# Fitting a helical minibinder to a YopX domain protein

The surface that the binder covers on its target, a YopX protein domain-containing protein from Paenibacillus, combines short helical segments, β-strands and their connecting loops. It presents aliphatic and aromatic side chains, along with charged groups and backbone atoms available for hydrogen bonding.

Target sequence: MREIKFAAWLTDHGKMSRAVTIRELIEMGPNSFNGNVKWLQYTGFHDDTHDQVEVFEGDVVQFEYEGEGHTCEVKYEGSGFMFVADSLPDGYLWASELIEFDGSYCWAEGVMVVGNVNADRGLAPKEGADKHEPV

Starting binder, 69 residues: SAFEEAKRRIFERAAERFPDMSPSIKAQVRRFIRSLLLGYAQEFGDNYEKHEDFLAQIVFSQASYLMNQ

A model of the two together, with the target as the first chain:
Amino acid sequence: MREIKFAAWLTDHGKMSRAVTIRELIEMGPNSFNGNVKWLQYTGFHDDTHDQVEVFEGDVVQFEYEGEGHTCEVKYEGSGFMFVADSLPDGYLWASELIEFDGSYCWAEGVMVVGNVNADRGLAPKEGADKHEPV
Amino acid sequence: SAFEEAKRRIFERAAERFPDMSPSIKAQVRRFIRSLLLGYAQEFGDNYEKHEDFLAQIVFSQASYLMNQ
């Protein structure tokens, strides 16, 4: 069934935790966290690769949409998860537009996780880290 | 409902602990509480009071992060 869990960006250590369920959080206890943690939600769906990567808030993903390739950040905005990038017609796409099911298994069609904006600051789509080829 | 009651109680505790939260931060905290309690319900049903103090600590951690941005 759809699992609810969170990853933690440990801002003081520049490190991403493994994903934890609510049960795991309770077992770890409150002193396993302090005020310098950024909680990142599991979206409930996987990417569309052989590795079936679980997609989290803050992940950087790549996919083709309406004939063009896009690199997007996964954001949570009130009513759901979005793929956000200036290259998209409206600057975003609701993840639900790409979601597919096979029984209880859920994935985003054509989507590949390539990193996370917290751990991989150079992957943020808006920045378009443009390394010109050497002259 | 038990879910809405738990959400209200935890938010009230966060607002008391962090009285200077902006409306934007409050909205983010409310959304985080909702996600946290949905995950809790998957594991423990509507028995929110059993771990309310722990859940509140997680919410305080998130609120603290948001306030220090």

All structures and outcomes here are computed rather than measured, so every effect on binding is a prediction. Each variant is made from, and compared with, the best design so far. Target residues are labeled as such, and all others belong to the binder.

## Helix 3 and the outlying positions

Due to Arg8Glu, Ser24Glu and Lys26Gln, the predicted interaction is reinforced. Position 8 in helix 1 and positions 24 and 26 in helix 2 have no lasting contact with the target before or after. The binder becomes more negative, and Ser61 gains a hydrogen bond to target Trp39, but the contacts do not reveal which replacement matters. All three are carried forward.

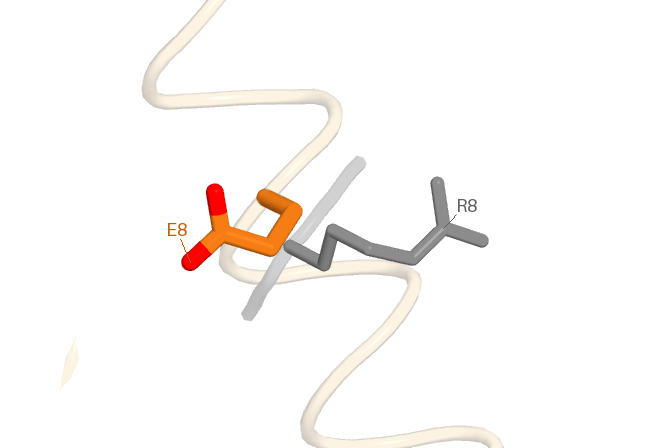
Arg8Glu, with the old side chain gray and the new one orange; target residues, blue in the close-ups, are too distant to appear here. Dashes in these pictures mark polar contacts in a single prediction; the description keeps to bonds found in a majority of the models.

Swapped into the best design so far, Gln62His boosts predicted binding. In helix 3, glutamine rests against target Trp39 and hydrogen bonds to its backbone. Histidine does both and also lies against target Lys38, suggesting that a flat, polar ring adds packing without sacrificing the bond. His62 is kept.

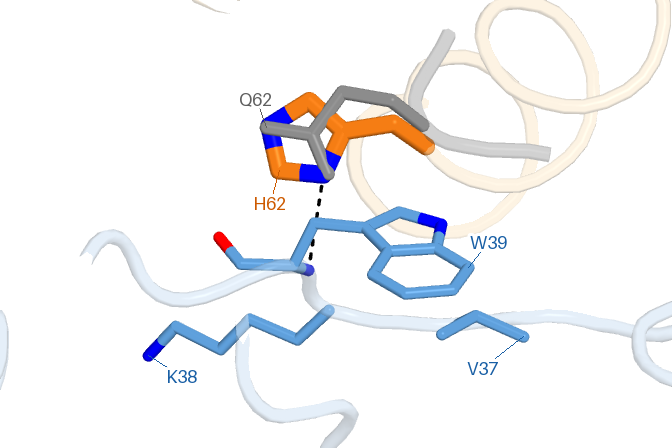
Gln62His beside target Val37, Lys38 and Trp39.

Phe44Leu with Asn68Phe is worth a look, because it leaves modeled binding about the same. Phe44, in helix 2, presses on target Ile26, whereas leucine only grazes target Arg23 and Ile26. Position 68, in helix 3, just brushes target Asn36 with either side chain. Glu43 gains hydrogen bonds to target Thr21 and Ile22, perhaps offsetting the looser packing. Neither replacement is adopted.

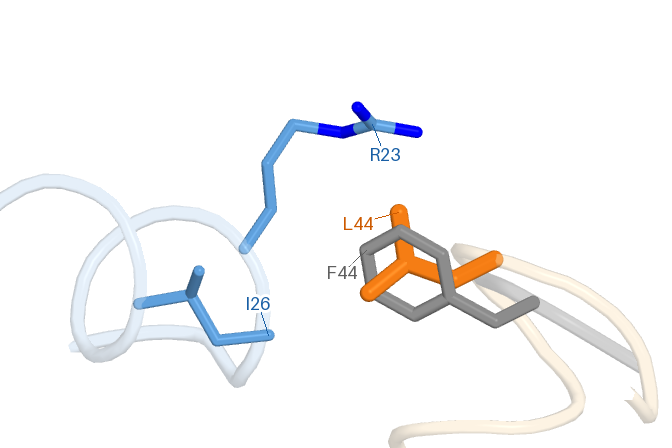
Phe44Leu near target Arg23 and Ile26.

With Pro23Asp and Ser61Gln, the computed interaction is undermined. Position 23 stays off the interface. In helix 3, Ser61 makes a backbone-to-backbone hydrogen bond with target Val37. Glutamine retains packing there and the bond to target Trp39, but trades the backbone pairing for a bond to the main chain of target Phe33. The longer side chain may hinder a close approach, and the pair is dropped.

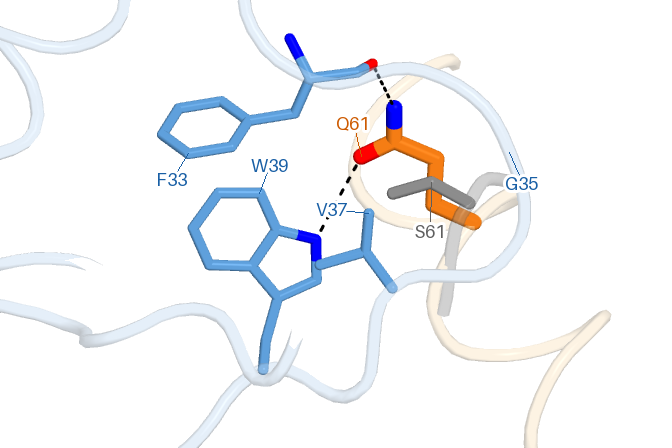
Ser61Gln among target Phe33, Gly35, Val37 and Trp39.

Introduced together, Gly39Val and Phe54Tyr severely impair predicted binding, and the binder can no longer be placed reliably. Gly39, in helix 2, ordinarily skims target Ile4 and Ile22, while Phe54, in helix 3, nestles against target Leu25, Ile26, Gly29 and Pro30. A branched valine may crowd the first site, or a hydroxyl may be costly to bury in the second. Neither is kept.

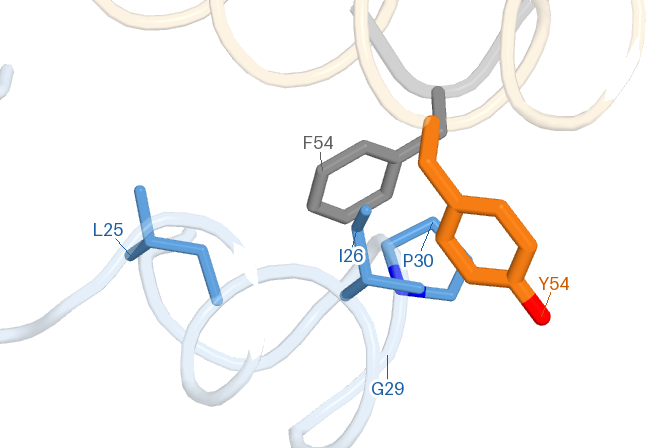
Phe54Tyr with target Leu25, Ile26, Gly29 and Pro30.

Glu43Lys with Tyr65Met deserves attention, because it sharply weakens modeled binding. No dependable arrangement emerges, so only the old contacts offer clues. Glu43, in helix 2, forms a salt bridge with target Arg23, which lysine would probably repel. Tyr65, in helix 3, spreads over target Thr11, Asn36, Val37 and Lys38, a patch that slender methionine may cover poorly. Both replacements are discarded.

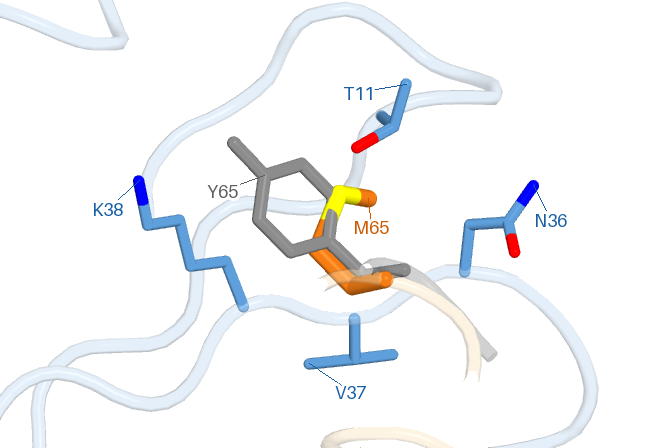
Tyr65Met with target Thr11, Asn36, Val37 and Lys38.

## Helix 2 and its neighbors in helix 3

Due to Gln28Glu and Tyr48Phe, the predicted interaction is strengthened. The contacts do not explain this. Position 48, in helix 3, has no persistent target partner in either form, and Glu28, in helix 2, brings a negative charge near target Glu57, which would normally be unfavorable. Both replacements enter the best design so far.

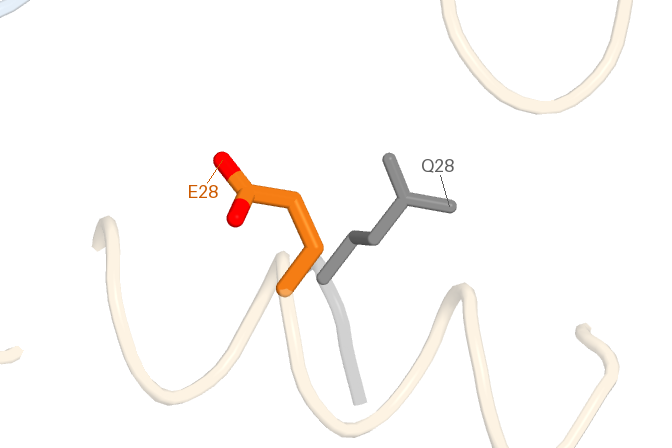
Gln28Glu, with no target residue near enough to be shown.

Placed in that design, Phe32Ile, Leu38Tyr and Gly39Ser greatly impair computed binding. All lie in helix 2. Phe32 spans target Phe6 and Trp39, but isoleucine reaches only the tryptophan. Tyr38 settles on target Ile4 and Ser39 on target Ile4, Phe6 and Ile22, yet hydrogen bonds from Gln42 to target Arg2 and from Glu43 to target Arg23 disappear. Lost aromatic packing or a helix displaced by extra bulk could be responsible. The variant is set aside.

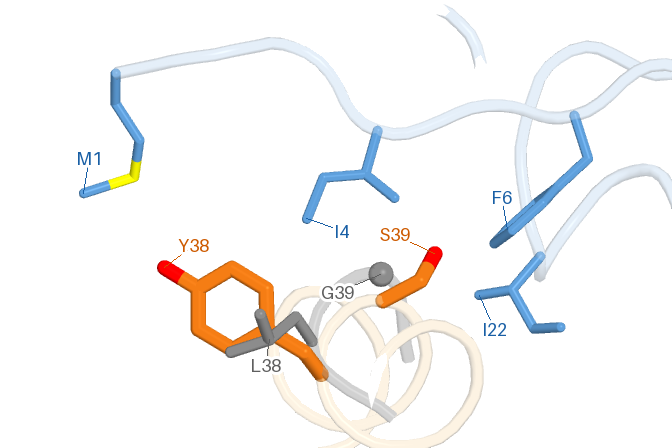
Gly39Ser and Leu38Tyr near target Met1, Ile4, Phe6 and Ile22.

Phe44Tyr with Tyr65Ile is instructive, because it lowers predicted binding steeply. Tyr44 keeps the contact with target Ile26 but not that with target Arg23. Ile65 still meets target Asn36 and Lys38, but loses target Thr11 and Val37 and the hydrogen bond to the lysine. Ser61 also lets go of target Val37, and Ser64 of target Asn36, so Tyr65 may help seat this end of helix 3. Neither replacement is retained.

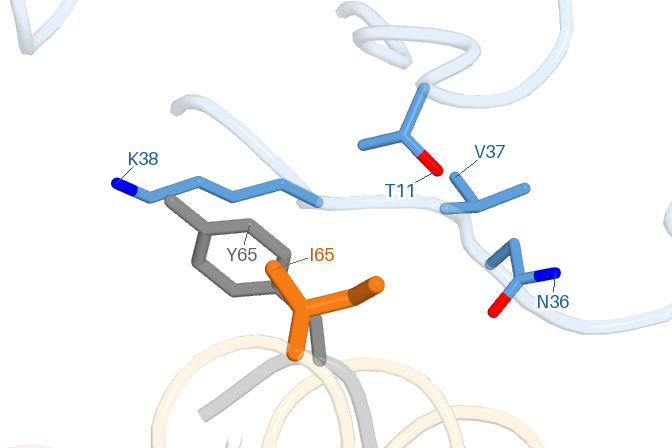
Tyr65Ile with target Thr11, Asn36, Val37 and Lys38.

Owing to Glu43Gln and Ser61Phe, the modeled interaction is badly undermined. Neutral Gln43 hydrogen bonds to target Arg23 but cannot form the salt bridge. Phe61 preserves the backbone pairing with target Val37 and reaches target Phe33 and Asn34, while giving up serine's bond to target Trp39. The added packing apparently fails to repay the polar losses, and the pair is rejected.

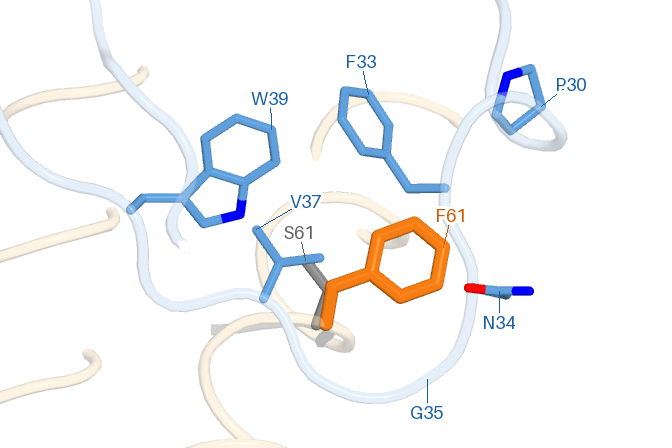
Ser61Phe among target Pro30, Phe33, Asn34, Gly35, Val37 and Trp39.

Swapped into the best design so far, Phe44Met and His51Met boost predicted binding. From helices 2 and 3 respectively, both methionines lean on target Ile26, as the rings did before them. Glu43 gains packing against target Ile22, although several contacts lapse, including that between position 44 and target Arg23. Flexible nonpolar chains may fit better around target Ile26, but neither can be credited alone. Both are carried forward.

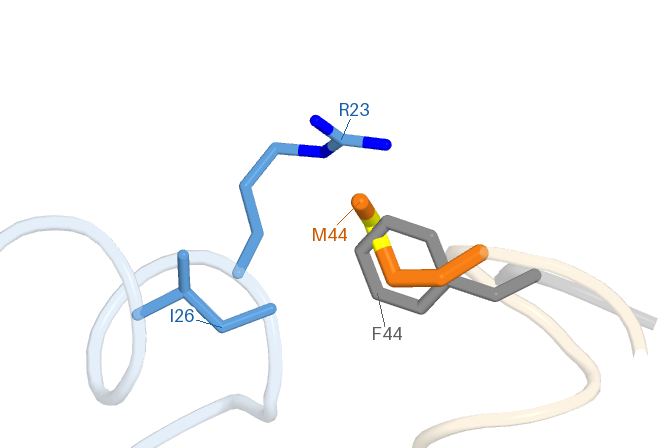
Phe44Met near target Arg23 and Ile26.

## Around the target's aromatic patch and polar rim

Leu36Tyr with Gln42Arg merits a look, because it strongly impairs computed binding. In helix 2, Leu36 lightly touches target Phe6, Ile22 and Leu25, and Gln42 rests on target Met1. The variant has no trustworthy bound structure. Tyrosine may be too large for its site, or arginine may be repelled near target Arg2. Neither is adopted.

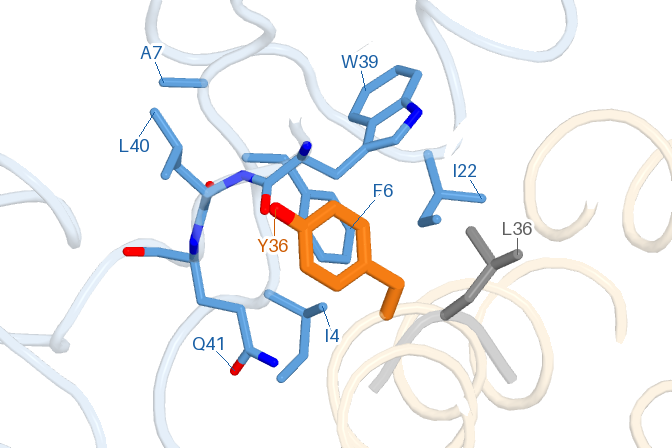
Leu36Tyr laid onto the earlier design's pose, with target residues including Ile4, Phe6, Ile22 and Trp39.

Due to Arg31Gln and Gln57Ser, the predicted interaction is weakened. Arg31, in helix 2, hydrogen bonds to target Gln41, forms a salt bridge with target Glu57 and lies against target Tyr76. Glutamine keeps only the last contact. Position 57, in helix 3, is marginal to the interface in either form, making the loss of arginine the likelier cause. The pair is dropped.

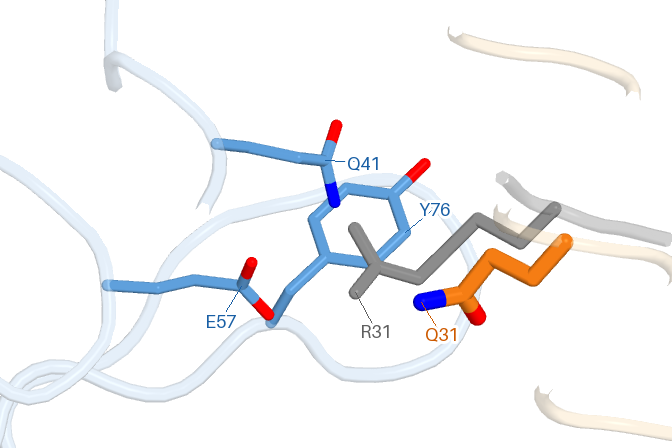
Arg31Gln with target Gln41, Glu57 and Tyr76.

On its own, Gln57Lys does not appreciably alter modeled binding. Glutamine grazes target Pro30 and Asn34, whereas lysine makes fuller contact with the proline. Meanwhile Tyr40 parts from target Ile22, so the small changes may cancel. Gln57 stays.

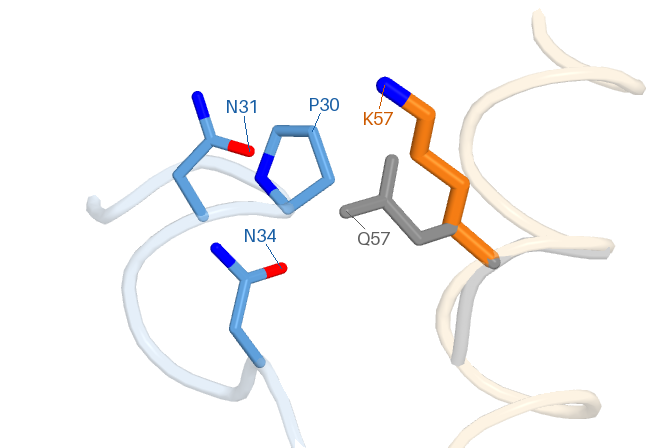
Gln57Lys near target Pro30, Asn31 and Asn34.

Ser35Leu with Met44Phe is of interest, because it hardly moves predicted binding. In helix 2, Ser35 touches target Phe6 and hydrogen bonds to target Gln41. Leucine exchanges that bond for broader packing across target Ile4, Phe6 and Gln41, while Phe44 regains target Arg23. Packing may substitute for the bond, or the replacements may offset each other. Neither is kept.

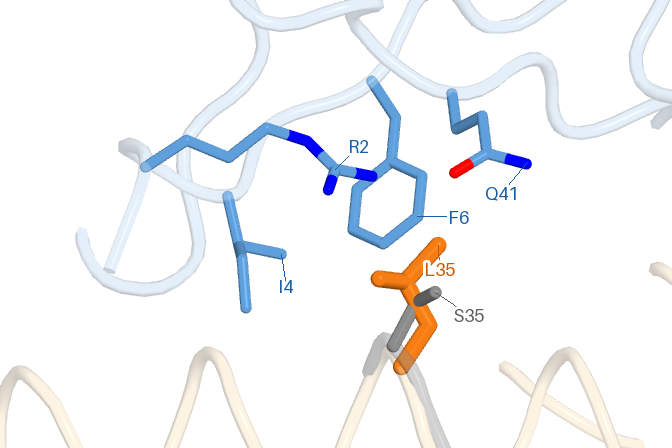
Ser35Leu among target Arg2, Ile4, Phe6 and Gln41.

With Leu36Glu and Tyr65Lys, the computed interaction is severely undermined, and the binder's placement becomes uncertain. Glutamate would put a charge beside nonpolar target Phe6, Ile22 and Leu25. Lysine would remove tyrosine's broad ring and set a like charge by target Lys38. Either could account for the result, and both are discarded.

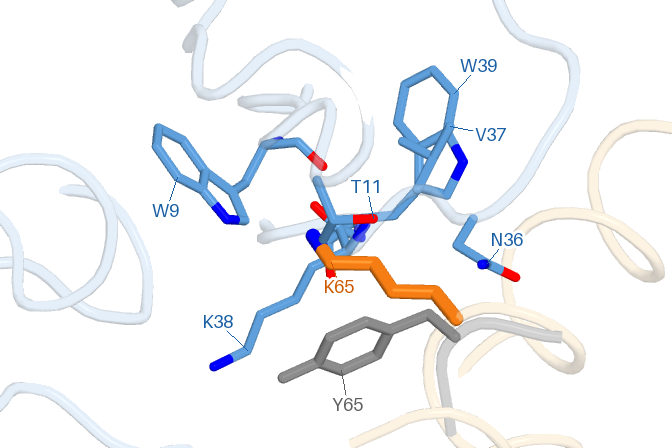
Tyr65Lys laid onto the earlier design's pose, with target residues including Thr11, Asn36, Val37 and Lys38.

Added to the best design so far, Ser35Asp and Gln57Ser leave predicted binding essentially unchanged. Asp35 stays against target Phe6 and replaces the bond to target Gln41 with a salt bridge to target Arg2. Arg31, however, loses its bridge to target Glu57, so one ion pair may simply stand in for another. Ser57 only skims target Pro30. The variant is not carried forward.

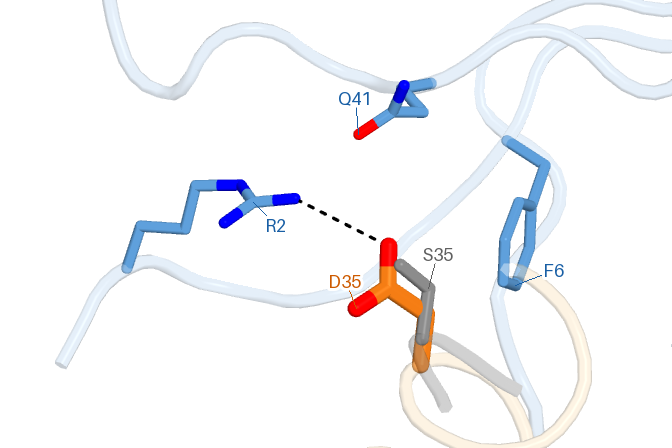
Ser35Asp with target Arg2, Phe6 and Gln41.

The combination of Met44Phe, Phe48Tyr and His62Gln is worth examining, because it greatly reduces modeled binding. Each restores a starting residue. Phe44 again touches target Arg23 as well as target Ile26, and Tyr48 remains off the interface. Target Lys38 loses both its packing with position 62 and its hydrogen bond with Tyr65. This agrees with the earlier benefit of His62 alone, though the other reversions may contribute. None is accepted.

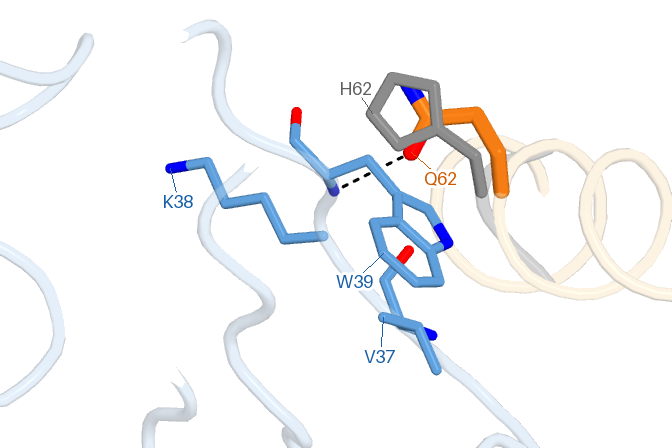
His62Gln beside target Val37, Lys38 and Trp39.

Due to Phe32Ile and Leu36Lys, the predicted interaction is much weaker, and no reliable complex is obtained. Isoleucine removes the ring that spans target Phe6 and Trp39, and lysine would bring a charge into leucine's nonpolar surroundings. Both plausibly disrupt the same hydrophobic patch, and neither is kept.

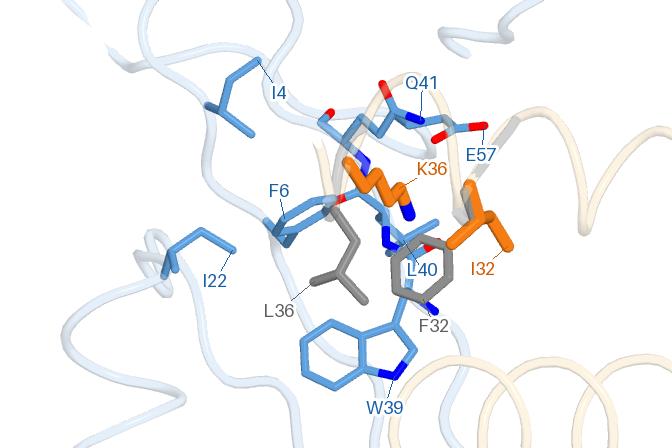
Leu36Lys and Phe32Ile laid onto the earlier design's pose, with target residues including Ile4, Phe6, Ile22 and Trp39.

## The whole interface

The best design overall carries Arg8Glu, Ser24Glu, Lys26Gln, Gln28Glu, Phe44Met, Tyr48Phe, His51Met and Gln62His, and its predicted binding is far better than that of the starting binder.

Final sequence: SAFEEAKERIFERAAERFPDMSPEIQAEVRRFIRSLLLGYAQEMGDNFEKMEDFLAQIVFSHASYLMNQ

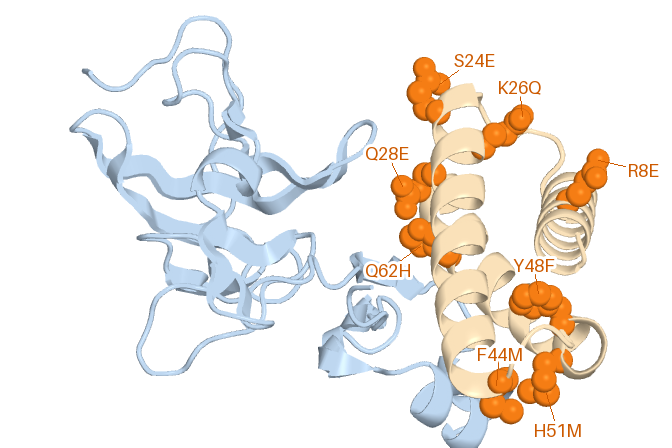
The final complex, with the target pale blue, the binder pale orange and side chains that differ from the start as orange spheres.

The predictions favor a nonpolar center, with Phe32 and Ile58 on the target's aromatic residues and Tyr40, Met44, Met51 and Phe54 around target Ile26. Along the strand containing target Val37 to Trp39, they favor a small polar residue at 61, histidine at 62 and a broad tyrosine ring at 65. At the rim, they favor complementary charges, with Glu43 facing target Arg23 and Arg31 near target Gln41 and Glu57. A more negative surface away from the main contacts also accompanies predicted gains, for reasons that remain unclear.

Positions 35, 44, 57 and 68 appear to allow some variety. The predictions disfavor charge or a large ring at 36, added bulk at 39 or 61, loss of the ring at 32 or 65, loss of the negative charge at 43, and possibly a hydroxyl on Phe54. Each of these cautions comes from replacements made in combination, so they are best supported where the pattern recurs, as at Leu36 and Tyr65.